# Mutating a nanobody against a HIT domain protein

The target was a HIT domain-containing protein, a member of the histidine triad family. Its site combined a helix and loop near the N-terminus, an adjoining hydrophobic patch and polar loops at the rim. The binder was a 119-residue nanobody, which reached the site mainly through its three CDR loops. All structures and binding outcomes described here were predicted by computation rather than measured.

Target sequence: MAYDDQNIFAKILRGELPAIKVYEDDQVLAFMDIMPQADGHTLVIPKTPAVTLLDLPPEAAAYTIQIVQKIAKAMEKALNLEGIVLMQLSGAAAGQTVPHVHFHLIPTNVHQLGRHAVELGDQEKIKELAEKIKAAL

Starting nanobody: EVQLVESGGGVVQPGGSLRLSCAASGSSISKYVMYWYRQAAGIERELIATITGNDLTWYVDSVKGRFTISRDNSENTMYLQMNSLRAEDTGLYYCAAQHLRSSDTDAYWGQGTLVTVSS

The predicted pose of the binder on its target:
Amino acid sequence: MAYDDQNIFAKILRGELPAIKVYEDDQVLAFMDIMPQADGHTLVIPKTPAVTLLDLPPEAAAYTIQIVQKIAKAMEKALNLEGIVLMQLSGAAAGQTVPHVHFHLIPTNVHQLGRHAVELGDQEKIKELAEKIKAAL
Amino acid sequence: EVQLVESGGGVVQPGGSLRLSCAASGSSISKYVMYWYRQAAGIERELIATITGNDLTWYVDSVKGRFTISRDNSENTMYLQMNSLRAEDTGLYYCAAQHLRSSDTDAYWGQGTLVTVSS
């Protein structure tokens, strides 16, 4: 699949758009979803330009899932969670909207997931949750 | 589809201020990341400020501390407050919008408003 670097996650990675970051290294960025489906909804993205998991190089995929695990553990501890949905959607037919591979960590029951949220979250609450997650890393 | 119309441009002395507006119609600006670009004669468009749907902001270094981007969802309008204007701020100012959650990466553009900073 052809990668288009004008997508909003590519712009976040280049510093052209701000994000409420919870983790960053030279290969991966994790930040808060601003239209969360549940409190603490976090996105983890590789910096490697790829549209889906299917076109992400294996070494980048392997490293990214380790960071996904690290963030999920921090979320569970910081927010006293009993469950977390991990979701990656490959392609528009599966519901992918931003064409840069991203992993959702959503503290919710899978049967309560709707379509992507269309409402903006409370920025102050999102920032508070981000600080709790960062402190538990 | 969102339609954007800029206003508020004009002639101002160095050190002066202007406030630009970007009025949106056809869709709520809450669904978009919003941008201000400027273009001086003979130069490519330059991204100068961004605002997310939940009011996180970014500025290019040359305007940081002098320009403030904001949005008012109830008026469906984005603003750029420009203070301490300099001659190099002269140019055509465009607003743009890109959908937060769309596989379509196209941006929607206004037609621009002219800002001239001259003594």

Numbering is sequential along each chain and follows no antibody scheme. Residues belong to the binder unless marked as the target's. Each variant was made from, and compared with, the best design so far, called the parent sequence.

## 1. L56I and L100D

L56 in CDR2 rested against target P18 and A19, while L100 in CDR3 grazed target I8, I34, M35 and V98. With both mutations, the binder was predicted to grip more loosely, so the parent sequence stayed. No reliable pose emerged, but burying a charged aspartate among hydrophobic side chains may have been costly.

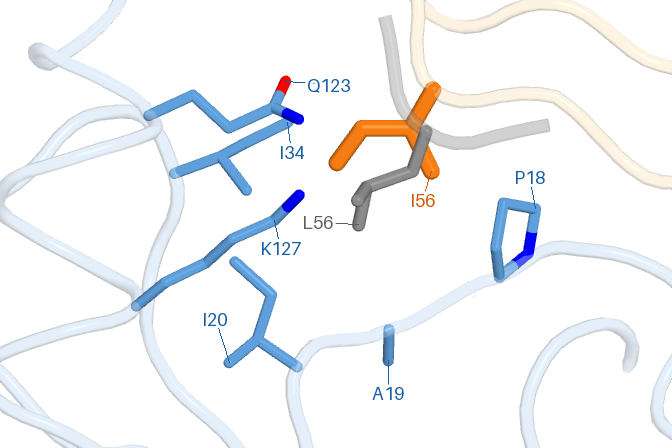
L56I near target P18 and A19, with the old side chain gray, the new one orange and target residues blue. Only one of the repeated predictions is pictured each time, with dashes for its possible hydrogen bonds; the text goes by what most predictions agree on, which may be fewer bonds.

## 2. W58L and L100Y

W58 in CDR2 touched target E16 and hydrogen-bonded to the backbone of target G15, while L100 only skimmed the hydrophobic patch. The pair was a large predicted gain for binding and became the parent sequence.

L58 lay against target L17 and P18, and Y100 against target I34 and M35. T50 also reached target P18, and the D55 backbone bonded to target Q123. The aromatic ring plausibly covered the patch better than leucine, although this variant could not separate the mutations.

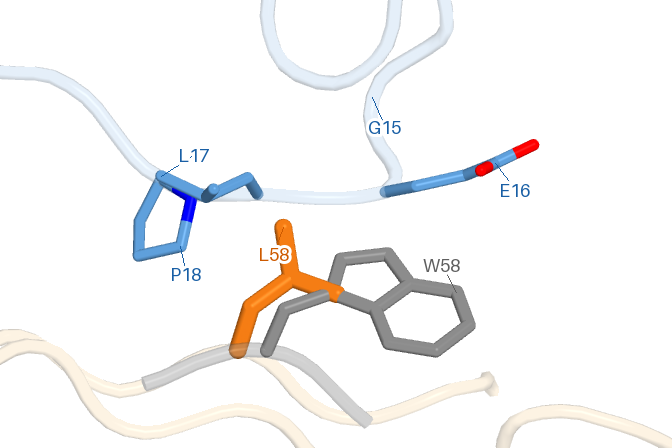
W58L beside target G15, E16, L17 and P18.

## 3. N54G and D55S

Both CDR2 residues made backbone hydrogen bonds to target Q123, and N54 also touched target I34. Swapping in glycine and serine gave a weaker predicted binder, which was set aside. G54 only brushed the target and S55 made no stable contact, perhaps because the turn had become more flexible.

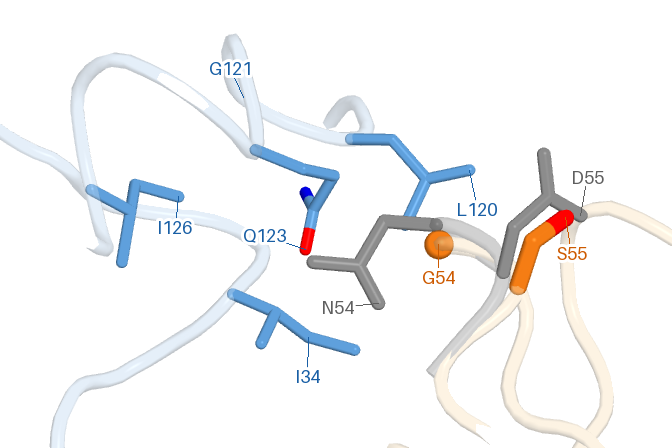
N54G and D55S near target I34, L120 and Q123.

## 4. R101Y and S103R

In CDR3, R101 formed a salt bridge with target D33 and contacted target M35 and V118. S103 bonded to target T97, backbone to backbone. This mutant showed enhanced predicted binding and became the parent sequence.

Y101 hydrogen-bonded to target D33 and nestled against target F9, M35 and V98. R103 kept the backbone bond, added one to the backbone of target Q96, and touched target M1, A92 and T97. Either set of new contacts could have supplied the gain.

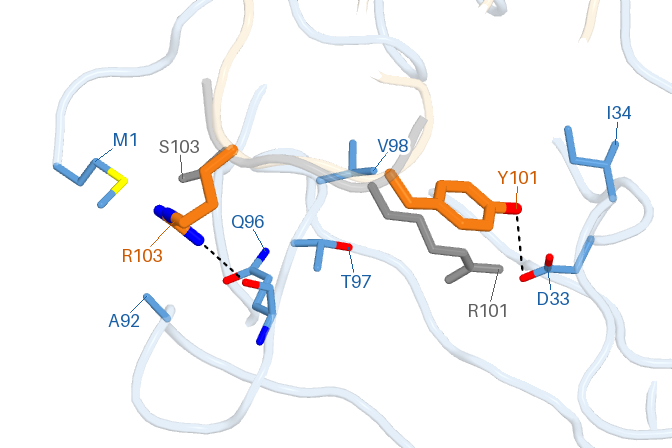
R101Y and S103R with target D33, A92, Q96, T97 and V98.

## 5. G53E and Q98E

G53 in CDR2 scarcely reached target L120. Q98 in CDR3 touched target I8 and hydrogen-bonded to target K11 and the backbone of target Q6. Predicted binding deteriorated sharply, and neither mutation was kept.

The complex could not be modelled confidently. Glutamate lacks glutamine's hydrogen-bond donor and may have lost the backbone bond, while E53 may have brought charge too near the hydrophobic patch.

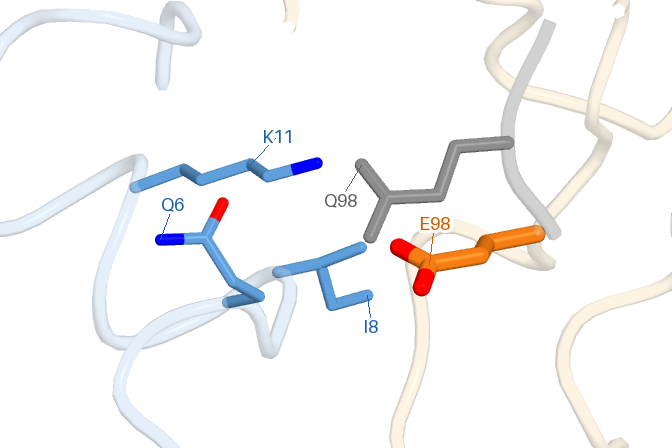
Q98E among target Q6, I8 and K11.

## 6. G53I and Y100L

G53 lay just within reach of target L120, and Y100 now rested on target I8 and I34. Once both were mutated, the binder was expected to hold the target far more loosely, so the parent sequence stood. There was no dependable pose to inspect. Loss of the aromatic ring was one possible cause, and strain from a branched residue in the CDR2 turn was another.

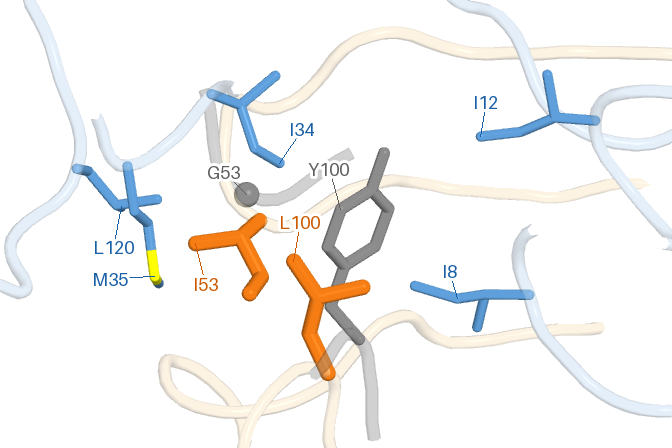
Y100L and G53I near target I8, I34, M35 and L120.

## 7. Y101R and T105G

Y101 contacted target F9, D33, M35 and V98. T105 in CDR3 hydrogen-bonded to target D4 and fitted against target Q6 and N7. The pair was a large predicted loss for binding and was dropped. The binder's placement was uncertain, but glycine could not supply threonine's side-chain contacts and may also have loosened the loop.

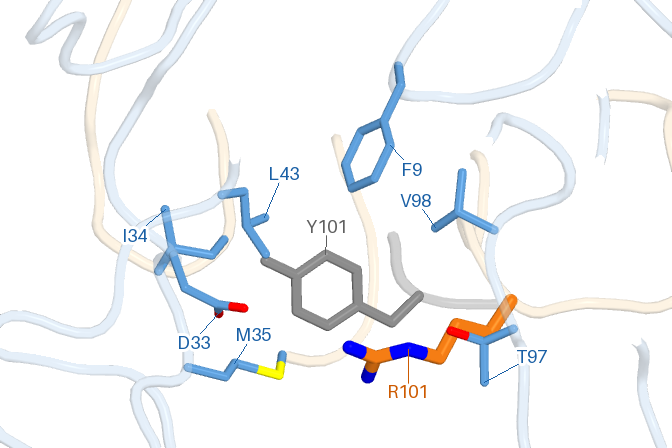
Y101R laid onto the parent's pose, near target F9, D33 and M35.

## 8. Y35N and L56F

Y35 in CDR1 hydrogen-bonded to target K11 and touched target L17, while L56 lay against target P18, A19, I20 and Q123. With these swaps the binder ended up far weaker in the prediction, and the parent sequence remained. No trustworthy pose was obtained. Asparagine may have been too short to replace tyrosine, or phenylalanine too bulky for leucine's space.

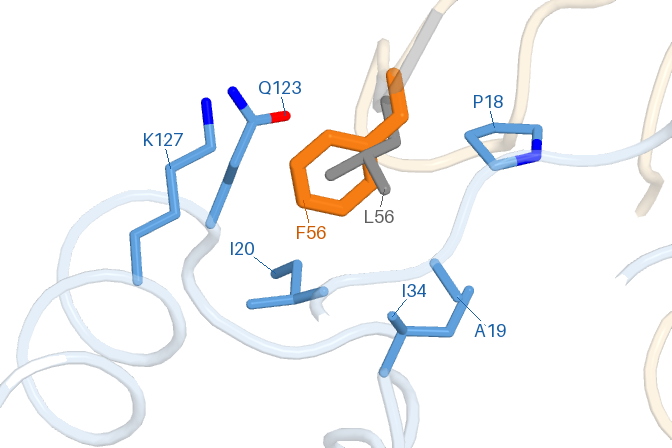
L56F beside target P18, A19, I20 and Q123.

## 9. G53P

G53, lacking a side chain, made only glancing contact with target L120. The proline mutant had enhanced computed binding and became the parent sequence.

P53 pressed against target I34. K31 in CDR1 gained contact with target M35 and a hydrogen bond to the backbone of target V118, while N54 now bonded to target Q123 through its side chain. Proline probably helped by adding a compact nonpolar surface and steadying the turn.

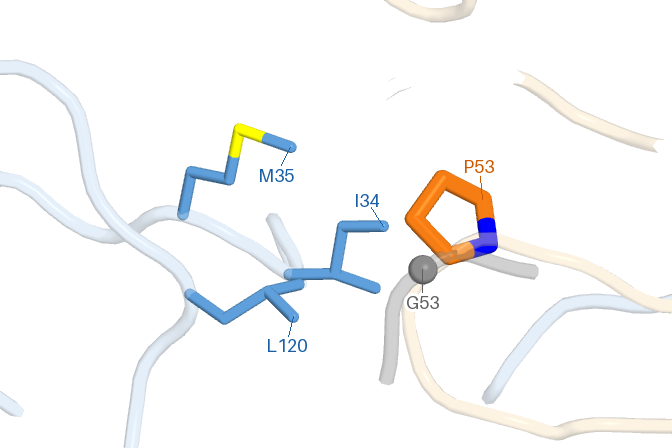
G53P near target I34, M35 and L120.

## 10. L58H and Y101R

L58 touched target L17 and P18. Y101 lay against target F9 and M35 and hydrogen-bonded to target D33 and the backbone of target I34. Predicted binding after these mutations remained comparable, and the parent sequence was retained.

H58 touched target E16 and bonded to the backbone of target G15. R101 formed a salt bridge with target D33, contacted target M35 and T97, and bonded to the backbone of target A117. These contacts may have offset the lost packing.

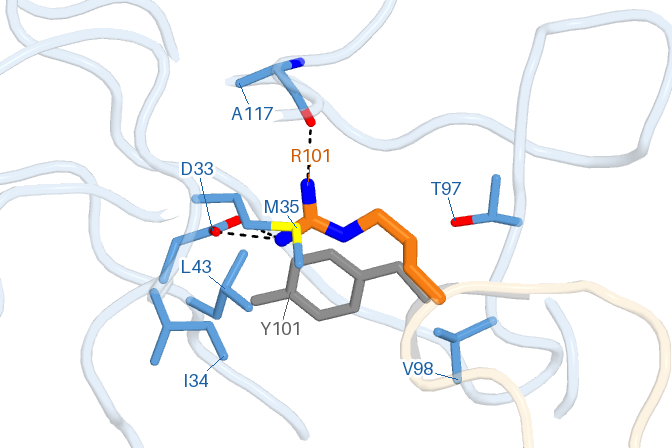
Y101R with target D33, M35, T97 and A117.

## 11. T52V and T105H

T52 in CDR2 sat against target P18, and T105 against target D4, Q6 and N7. With both replaced, the modelled grip was looser, and the variant was discarded.

V52 added contact with target L17. H105 kept the bond to target D4 but traded target Q6 and N7 for target P99, while Y101 and R103 each lost a bond to the target backbone. The larger histidine may have displaced CDR3, though valine could also have contributed.

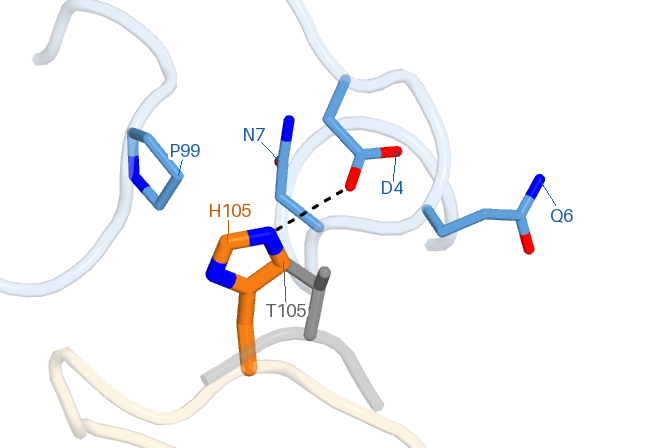
T105H near target D4, Q6, N7 and P99.

## 12. N54Q and R103G

N54 touched target I34 and bonded to target Q123. R103 lay along target A92 and T97 and bonded to the backbone of target Q96. Together the mutations were a predicted loss for binding and were not carried forward.

Q54 reached further, adding target L120 and G121, whereas G103 made only a backbone bond with target T97. Losing arginine's contacts may have outweighed anything glutamine added.

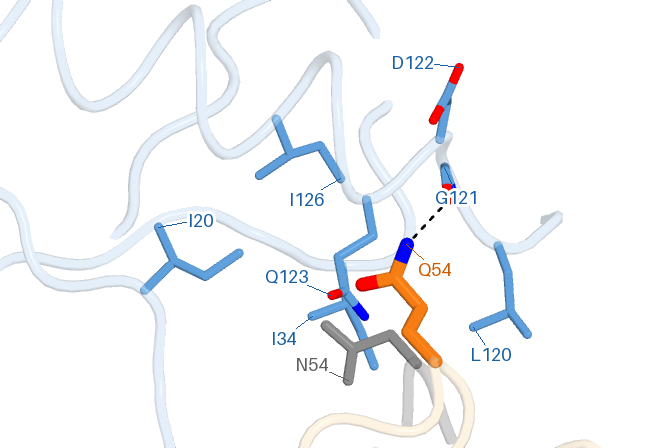
N54Q among target I34, L120, G121 and Q123.

## 13. Y35W and Y100K

Y35 engaged target K11 and L17, and Y100 covered target I8 and I34. Swapping out both tyrosines left a much weaker predicted binder, so the parent sequence stayed.

W35 touched target K11 without hydrogen-bonding to it, and bonded instead to the backbone of target E16. K100 reached only target I34, and several CDR2 contacts shifted. Charge on the hydrophobic patch and the missing bond to the target's lysine were both plausible costs.

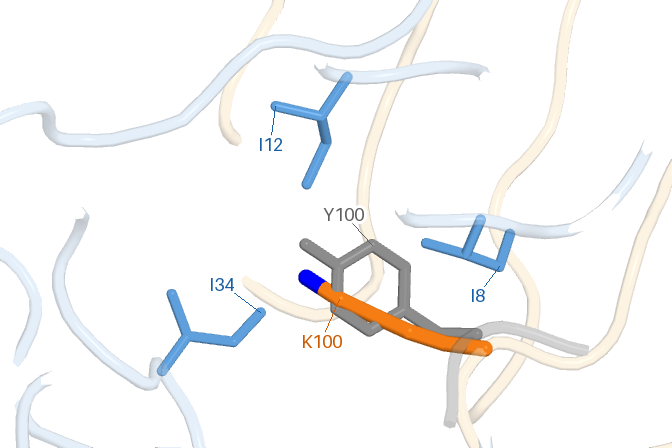
Y100K beside target I8, I12 and I34.

## 14. L58W

L58 rested on target L17 and P18. In the tryptophan mutant, predicted binding was preserved, and leucine was kept. W58 exchanged that packing for a hydrogen bond to the backbone of target G15. This tolerance suggested that L100Y had supplied most of the gain in variant 2.

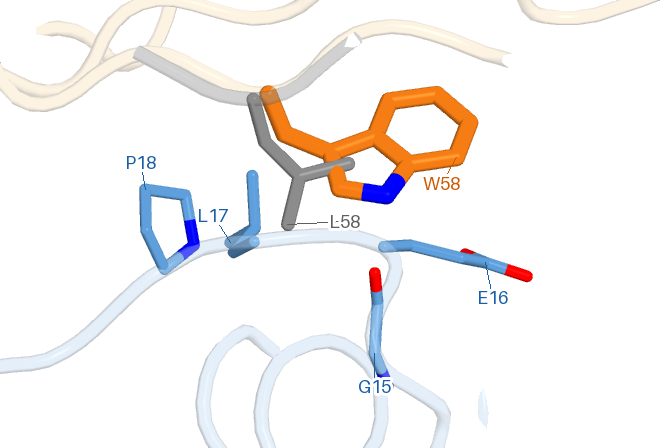
L58W beside target G15, E16, L17 and P18.

## 15. T50I and T105S

T50 in CDR2 touched target L17 and bonded to the backbone of target E16, while T105 contacted target D4, Q6 and N7. Computed binding deteriorated, and the parent sequence was unchanged.

I50 still touched target L17 but lacked the hydroxyl for the hydrogen bond. S105 kept its bond to target D4 but packed only against target Q6. Each mutation removed part of threonine's mixed polar and nonpolar character, and either could have mattered.

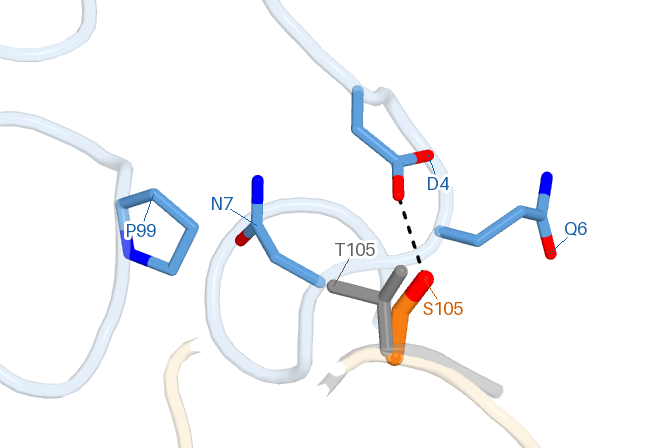
T105S near target D4, Q6 and N7.

## 16. Y100L and Y101R

The adjacent tyrosines together covered target I8, F9, D33, I34 and M35. Once they were replaced, the binder was predicted to grip far more loosely, and the variant was set aside.

L100 touched target I34 and M35, R101 formed a salt bridge with target D33, and K31 lost its contacts with target M35 and V118. Since arginine had been tolerated in variant 10, Y100L was the likelier cause.

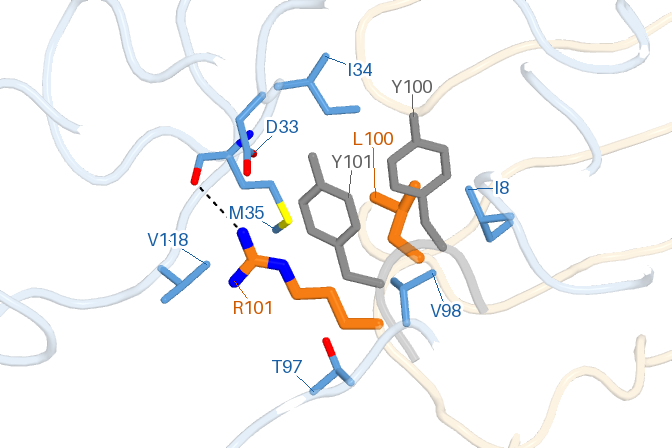
Y101R and Y100L with target I8, D33, I34 and M35.

## 17. T105H

T105 hydrogen-bonded to target D4 and sat against target Q6 and N7. Histidine alone was a predicted loss for binding and was not kept.

H105 retained those partners and added target P99, so its own contacts did not explain the result. Y101 lost its bond to the backbone of target I34, but that had also happened without penalty in variant 14.

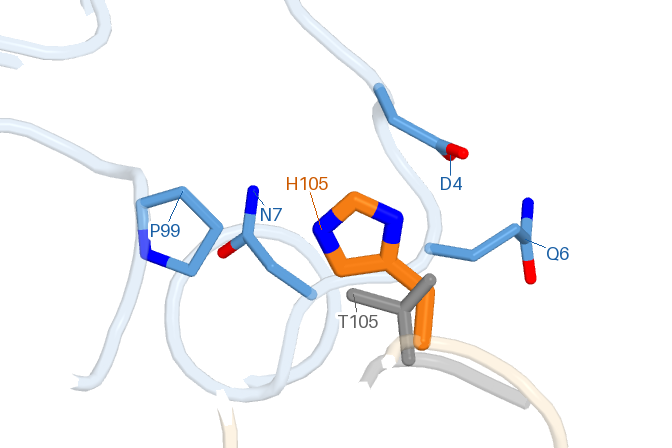
T105H among target D4, Q6, N7 and P99.

## The best design and what the target favored

The best design was variant 9, which carried G53P, W58L, L100Y, R101Y and S103R. It was predicted to bind far better than the starting nanobody, and its interface was modelled with confidence.

Final nanobody: EVQLVESGGGVVQPGGSLRLSCAASGSSISKYVMYWYRQAAGIERELIATITPNDLTLYVDSVKGRFTISRDNSENTMYLQMNSLRAEDTGLYYCAAQHYYSRDTDAYWGQGTLVTVSS

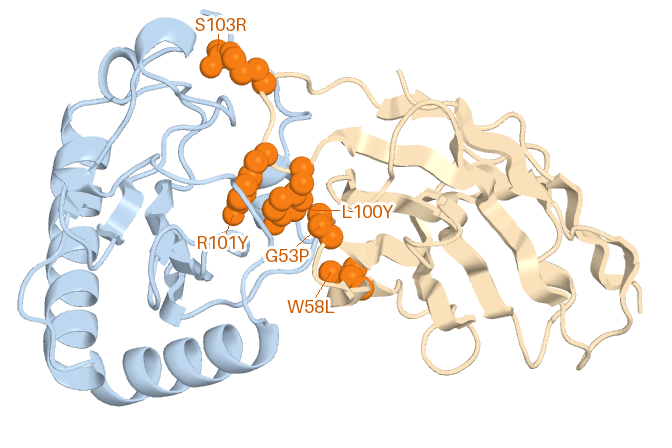
The final complex, with the target pale blue, the binder pale orange and side chains that differ from the start as orange spheres.

The predictions favored covering the hydrophobic patch at target I8, I34 and M35 with tyrosine at binder position 100 and a compact proline at 53. Every variant that removed Y100 fared far worse, though each carried a second mutation. At the polar rim, threonine at 105 was preferred to histidine beside target D4. Paired mutations gave more tentative support to the hydrogen-bonding side chains Y35, T50, N54 and Q98, to nonpolar L56, and to the long reach of R103.

Position 58 accepted leucine or tryptophan, and position 101 appeared to accept tyrosine or arginine as a partner for target D33. The predictions argued against charge on the hydrophobic patch, against glycine in place of contacting side chains at 54, 103 or 105, and against giving up hydrogen bonds to target K11 and the nearby backbone.